Mutating a nanobody against a ring-cleavage dioxygenase

The target was a subunit B domain-containing protein of the class III extradiol ring-cleavage dioxygenases, from Bacillota. The site was made mostly of loops, and the binder was a 118-residue nanobody, numbered here sequentially rather than by an antibody scheme.

Target sequence: MKMPSLFLAHGAPLLAIERNQYTEALKQLGEELPRPRAILIFSAHWESRVQAVGTTKLNATIHDFGGFPRELYEIQYPAKGDPALAAEALRIFAENNIPATAEPVRGLDHGAWVVLRMMYPEADIPVVSLSVNPQLSAEEQYAIGKALQAFREDGVLIIGSGGTVHNFAYMSMRSDTEEGDEWAVAFEEWLRDRIEAWDLESLFRYDTLAPYARQAVPLHGSEHFVPLLYAMGAADEDRTAAREHISFRYGSLSHVIWKFGAK

Starting nanobody: QVQLVESGGGLVRPGGSLRLSCAASGSTSGIQFMGWYRQAPGKQRELVARISSVGLIEYADSVKGRFTISRDNAKNAVYLQMNSLKPEDTAVYYCNALDASRGIYLYWGQGTQVTVSS

Predicted structure:
């Protein structure tokens, strides 16, 4: 079964205990997709200068946040790893001249388990996590995803987990609507047009071409944006895109689902 | 990694004023906003005011027009000027800060008591 690739906004940690239209959209997405045999997930919260691939047999749950309600720290997402899939990913990266290394201990940070918990609450699908290197060029980011695209033919779901508007300095803590501020909407609509057209030239230059780019994606905060490029790269042979969901939290933080490839 | 120290609380009569201060120390470069929450006995902690690193300010409706938040970036400090105080403002006031540079961390001070009574 050929799987799509996905870009998922993982939101703030509180999303894990919220009920809103976005959490319902994630749940529905998990129910509607063909069941994958395994998941490869890039998390914005795992930065590494060398592409790292999780090789653990069992994923620990990492609570990489602080000062939140106790309920969040009680969440466990005990998905198994898949060392054989991880080893194959490492081999494919080497074949494509992408330096990569095995990570035998690290489990899943909230960037991975928040969205996976909504889509697959039983934690019964093997998960291999992958790091993000925001120092790479947009072309190199895309090529990383492209190297993995053949896994989609083998029932593997490839997920980039991040956020396209992700700047906490512009949050409104009093906002209780799921509508976005005008600037955040403008950035997301600029992205939508280019993603749907597969306009890589523009997308790779979003930081100079998109309206409000620096506000949406701060100069030293691109780690949440680049997983979009991995997800698109993994669907390079298809070049089809559907925005399955868009809403906002705190006025600006975007909650978006992009599905690439497979109908 | 971030420590917050509040000061300036106390007892004041209705209609009076107080100025709360909160100084942040430690690894402060990733702080995205600072603010004040309050908690009265038997109530949930509620936002009073916040100010972001880009200067966006929010107030609770119950304090708007009476309270003013300000920030001194050089001192990594935030201030809450509380005027026209009412008995309903009686609470423990907590400074908080959000650092989202690596993970997402909310830091809280230990609180300072504000009591408004005749």

In the starting model, the nanobody's CDR2 lay along target residues A169 to R174, while CDR3 met the target's F65 to F68 loop, P13 and F168. All structures and changes in binding described here were predicted, not measured.

Trial 1. V54P in CDR2 came with Y105L and L106Y in CDR3. V54 had touched target A169 and Y170, and Y105 target F65 and G66. L106 had lain against target G67 and F68, hydrogen bonding backbone to backbone with G66. With these mutations, the complex was predicted to be much less stable. No reliable pose emerged, so the damage could not be traced to one position.

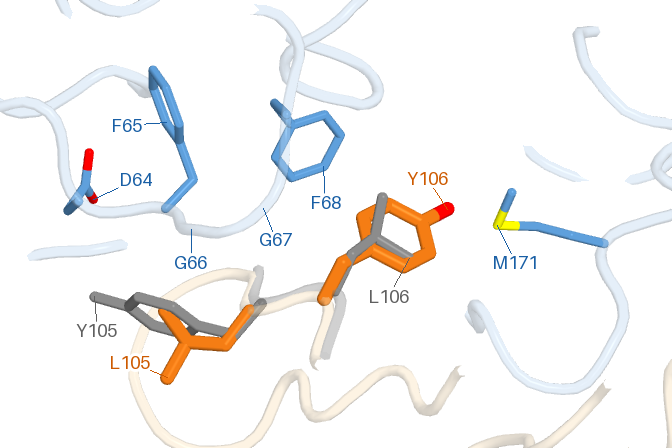
L106Y and Y105L near target D64 to F68 and M171, with old side chains gray, new ones orange and target residues blue. Only one of the repeated predictions is pictured each time, with dashes for its possible hydrogen bonds; the text counts only contacts that most of the models share.

Trial 2. E58R in CDR2 was paired with L106F. E58 had hydrogen bonded to target S172 and the backbone of M173 and R174, while L106 sat on the target's G66 to F68 stretch. The pair amounted to a large downgrade in predicted binding. The variant could not be placed with confidence. Putting a positive charge beside target R174 was a plausible cause, though the bulkier F106 may have contributed.

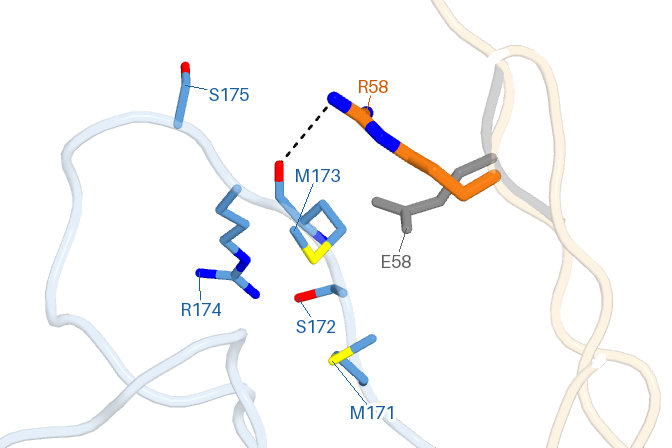
E58R beside target M171 to S175.

Trial 3. L98P, Y105F and L106V all fell in CDR3, where L98 had rested against target F168, and Y105 and L106 along target F65 to F68. The model suggested that they severely hindered recognition. F105 and V106 kept their predecessors' contacts, but P98 had no lasting partner. Proline was therefore the likeliest culprit, since it gave up the contact with F168 and may have distorted the loop's base.

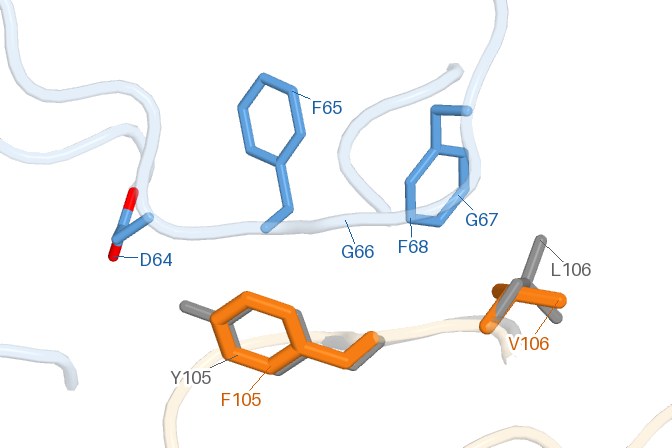
L106V and Y105F along target D64 to F68.

Trial 4. This trial combined S53D, Y59H and I104L. In CDR2, S53 had only grazed target A169, and Y59's backbone had hydrogen bonded to target R174. In CDR3, I104 had nestled against target P13, F68 and F168, with a backbone hydrogen bond to G66. The computed complex was far less stable. There was no dependable pose from which to read a cause.

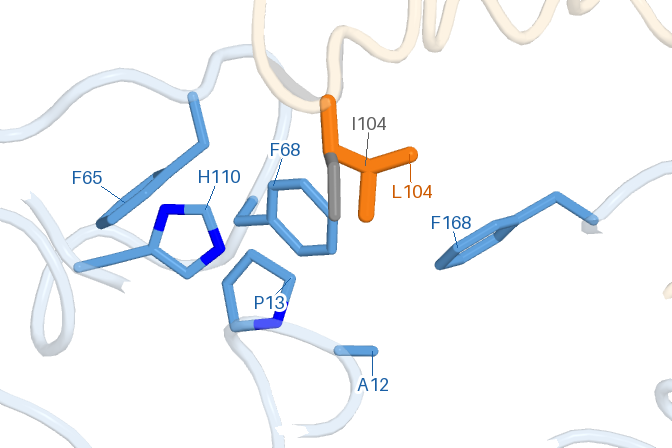
I104L among target A12, P13, F65, F68, H110 and F168.

Trial 5. D99A and S101L changed CDR3 residues that had made no lasting contact with the target. They were a predicted upgrade to binding, and the variant became the best design so far. Neither new side chain found a steady partner. Elsewhere, the binder's L47 lost touch with target R174, E58 lost its hydrogen bond to that residue's backbone, and A100 left target F168. The contacts did not explain the gain, which may have come from the loop's own conformation.

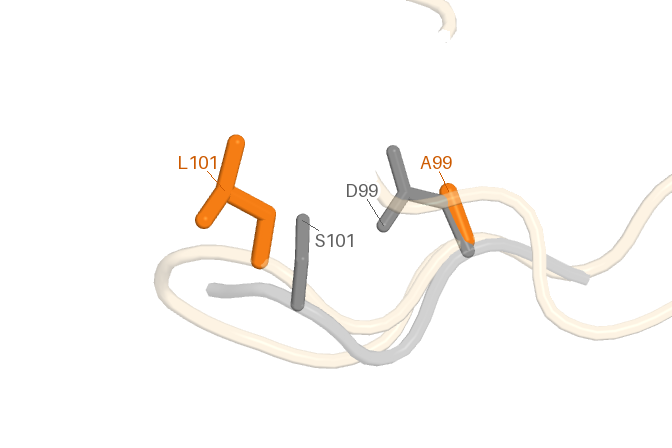
D99A and S101L, with no target residue near enough to draw.

Trial 6. S52E, L98D and Y105I were made on that new design. S52, in CDR2, had sat against target A169 and hydrogen bonded to its backbone. L98 had touched target F168, and Y105 target F65 and G66. The model indicated much poorer recognition and gave no trustworthy pose. Glutamate may have been too large for the serine's place, and aspartate was probably a poor partner for an aromatic ring.

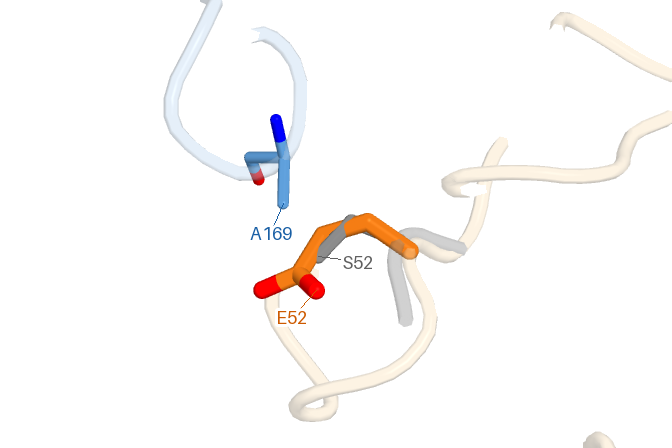
S52E beside target A169, with the variant laid onto the earlier design's pose.

Trial 7. L56Y and E58T altered CDR2, where L56 had leaned on target Y170 and E58 had engaged target S172 to R174. The resulting complex was predicted to be far less stable. Y56 spread across target Y170 to S172, and T58 touched target S172 and M173 and hydrogen bonded to the backbone of M171. The binder's L47 and A100 also picked up contacts. However, position 58 no longer reached target R174, and the binder's D61 lost its salt bridge to it. Releasing that arginine probably outweighed the added packing.

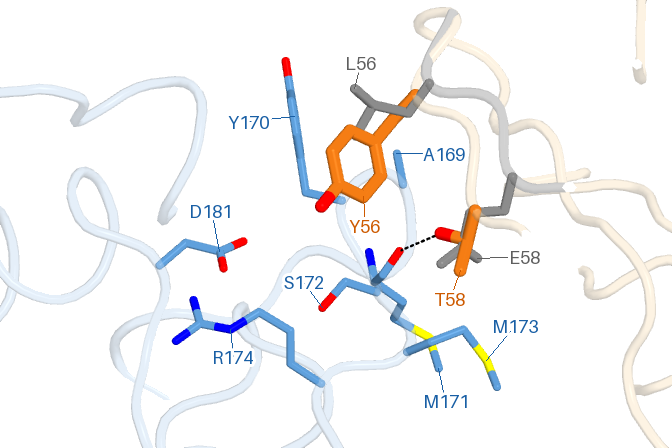
E58T and L56Y with target A169 to R174 and D181.

Trial 8. S53R, L56V and L98I replaced residues that had, respectively, brushed target A169, touched target Y170 and touched target F168. The set was a major downgrade in modelled binding. R53 found no steady partner, V56 stayed on Y170, and I98 only skimmed target F168 and M173. Isoleucine branches closer to the backbone than leucine and may have fitted F168 less well, although its effect was not isolated.

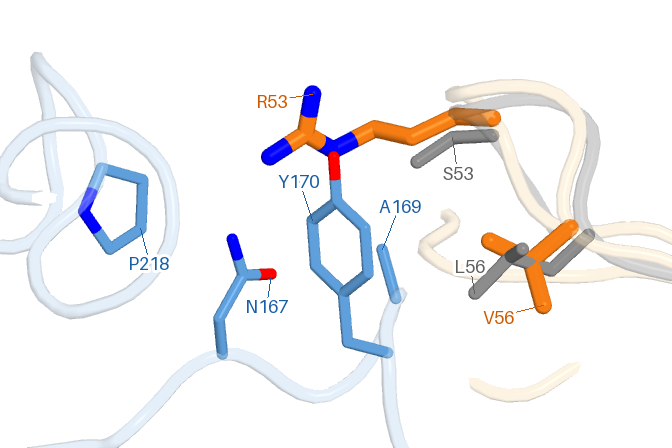
L56V and S53R near target N167, A169, Y170 and P218.

Trial 9. G55D in CDR2 joined A100E and R102K in CDR3, and none of the old residues had a steady target contact in the best design so far. The model suggested enhanced recognition, and these mutations were carried forward. E100 hydrogen bonded to target H166 and lay against H166 and F168, while D55 and K102 stayed free. A carboxylate suits a histidine partner, so this contact may have helped, but the gain belonged to the set.

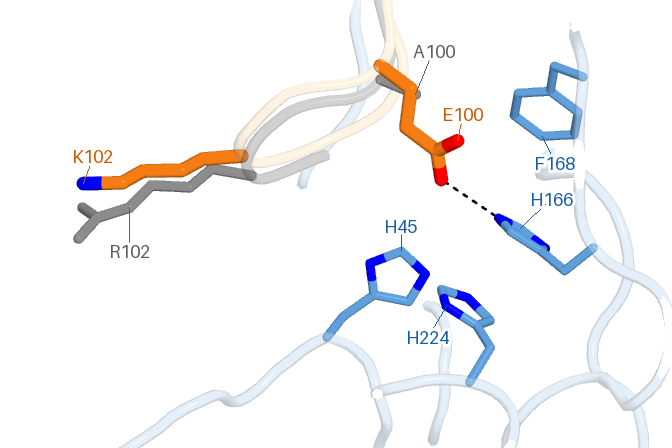
A100E and R102K with target H45, H166, F168 and H224.

Trial 10. Next came L56F, E58H and E100Y. L56 had touched target Y170, E58 had held target S172 to R174, and E100 had met target H166 and F168. The complex was expected to be much less stable. F56 covered target Y170 to S172, and Y100 touched target H45, H166 and F168 while hydrogen bonding to E223 and H224. H58, though, touched only target M173. As in trial 7, new aromatic contacts apparently could not offset the loss of the acid at 58, though the rings themselves may also have fitted badly.

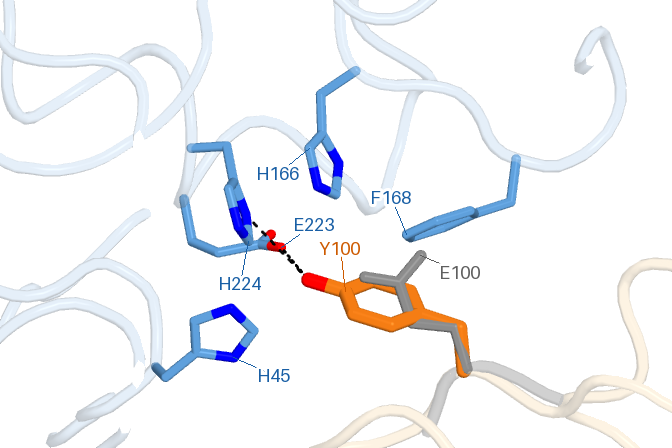
E100Y among target H45, H166, F168, E223 and H224.

Trial 11. V54L and L98F enlarged hydrophobic residues, the first of which had touched target A169 and Y170 and the second target F168. This counted as a downgrade in predicted binding, so it was set aside. L54 kept the same partners, and F98 reached target M171 as well as F168. No lost contact accounted for the result, and the extra bulk may simply have fitted less comfortably.

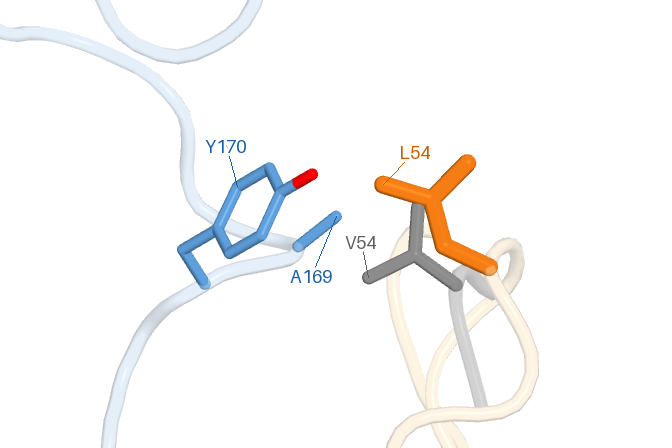
V54L against target A169 and Y170.

Trial 12. A99K, K102R and I104L all lay in CDR3. A99 and K102 had no steady partners, while I104 had touched target P13, F68 and F168 and bonded to the backbone of G66. Modelled recognition was essentially unchanged, and the variant was not kept. L104 preserved those contacts, K99 stayed free, and R102 grazed target H45, E47 and D64. Small contact gains at the binder's Q32, F33 and Y105 brought no evident benefit. Leucine seemed tolerable at 104, shifting suspicion in trial 4 toward S53D or Y59H.

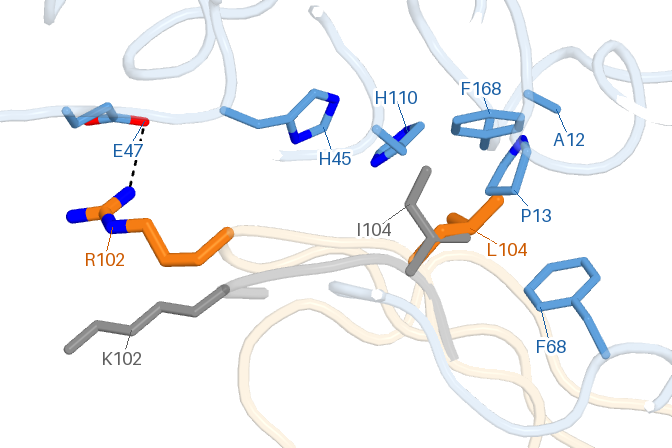
I104L and K102R with target A12, P13, H45, E47, F68, H110 and F168.

Trial 13. V54F and L98E again changed the residues resting on target A169 and Y170 and on target F168. Stability of the complex was predicted to fall sharply. No convincing pose was found. Crowding at 54 and a charge against the F168 ring were both plausible causes, consistent with trials 11 and 6, respectively.

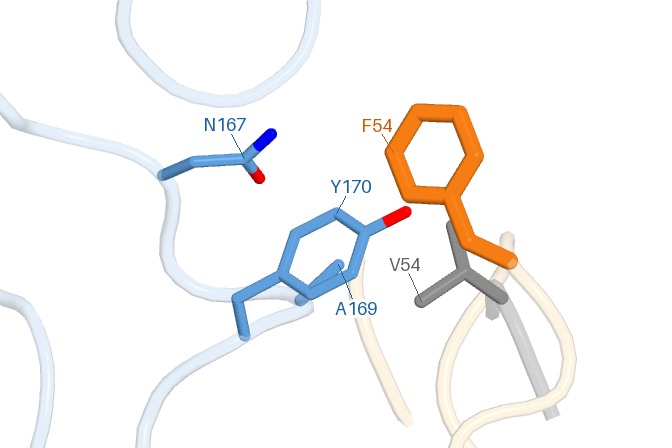
V54F near target N167, A169 and Y170.

Trial 14. L56I, E58D and E100G were made together. L56 had touched target Y170, E58 had hydrogen bonded along target S172 to R174, and E100 had engaged target H166 and F168. The combination was a predicted upgrade and became the best design so far. I56 stayed on Y170. D58 kept hydrogen bonds to S172 and the backbone of M173 and formed a salt bridge with R174. G100 made no steady contact, but the binder's L101 now met target P218 and H220, and K102 met target H45, while I104 left target F68 and F168. The shorter acid may have suited R174 better, and glycine may have let CDR3 resettle, but neither was tested alone.

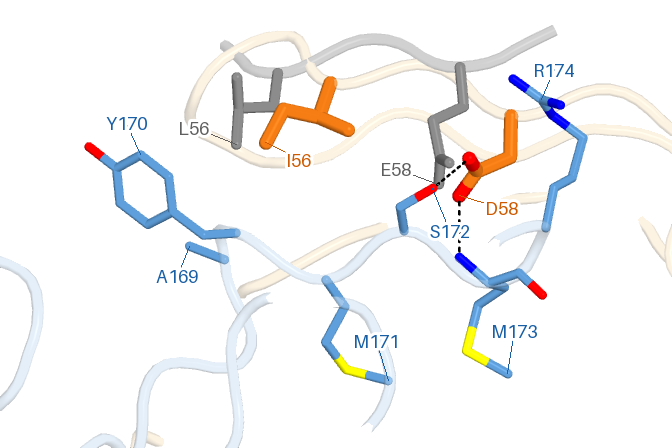
E58D and L56I along target A169 to R174.

Trial 15. I56L, Y59G and L101D were made on that design, in which I56 had touched target Y170, Y59 had no steady partner, and L101 lay against target P218 and H220. The model suggested that recognition was greatly hindered, and the variant was dropped. L56 still touched Y170, and the binder's G59 backbone and D61 both engaged target R174. However, D101 lost the leucine's contacts, and D58 no longer lay against target M173. Losing hydrophobic contact at 101 was a likely cost, and glycine at 59 may have loosened CDR2.

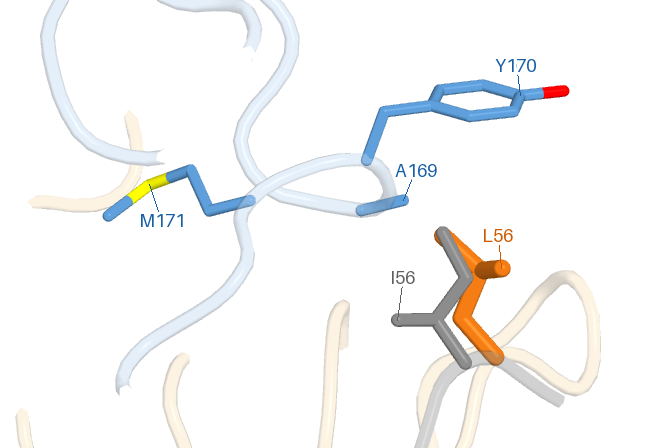
I56L beside target A169, Y170 and M171.

The best design overall came from trial 14 and differed from the start by G55D, L56I, E58D, D99A, A100G, S101L and R102K. It was predicted to bind far better than the starting nanobody, with a confidently modelled interface.

Final nanobody: QVQLVESGGGLVRPGGSLRLSCAASGSTSGIQFMGWYRQAPGKQRELVARISSVDIIDYADSVKGRFTISRDNAKNAVYLQMNSLKPEDTAVYYCNALAGLKGIYLYWGQGTQVTVSS

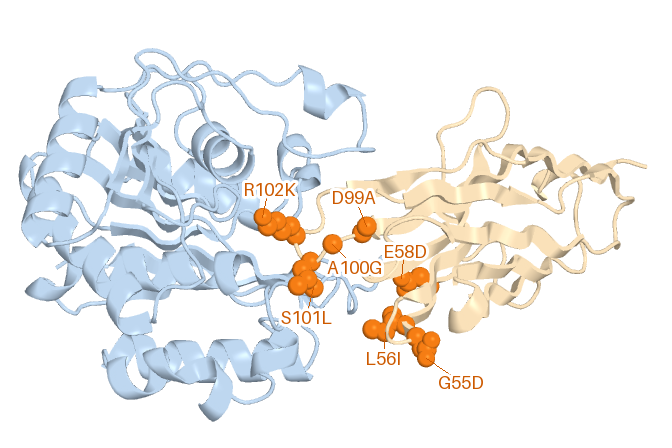
The final complex, with the target pale blue, the binder pale orange and side chains that differ from the start as orange spheres.

Along the target's A169 to R174 loop, the predictions favored a small hydrogen bonding serine at binder position 52, modest aliphatic side chains at 54 and 56, and an acid at 58. The best design used aspartate there to engage target S172, M173 and R174.

In CDR3, they favored leucine at 98 against target F168 and leucine at 101 against target P218 and H220. Position 100 did not need a side chain. K102 formed a salt bridge with target E47 in the final model, though its benefit was never isolated. Binder residues 104 to 106 laid hydrophobic side chains along target F65 to F68, with backbone hydrogen bonds from 104 and 106 to G66.

The predictions argued against removing the acid at 58, replacing L98, enlarging 54, putting aromatics at 56 or putting an acid at 101. Each warning rested on mutations made in combination, but added contacts alone were repeatedly a poor guide to predicted binding.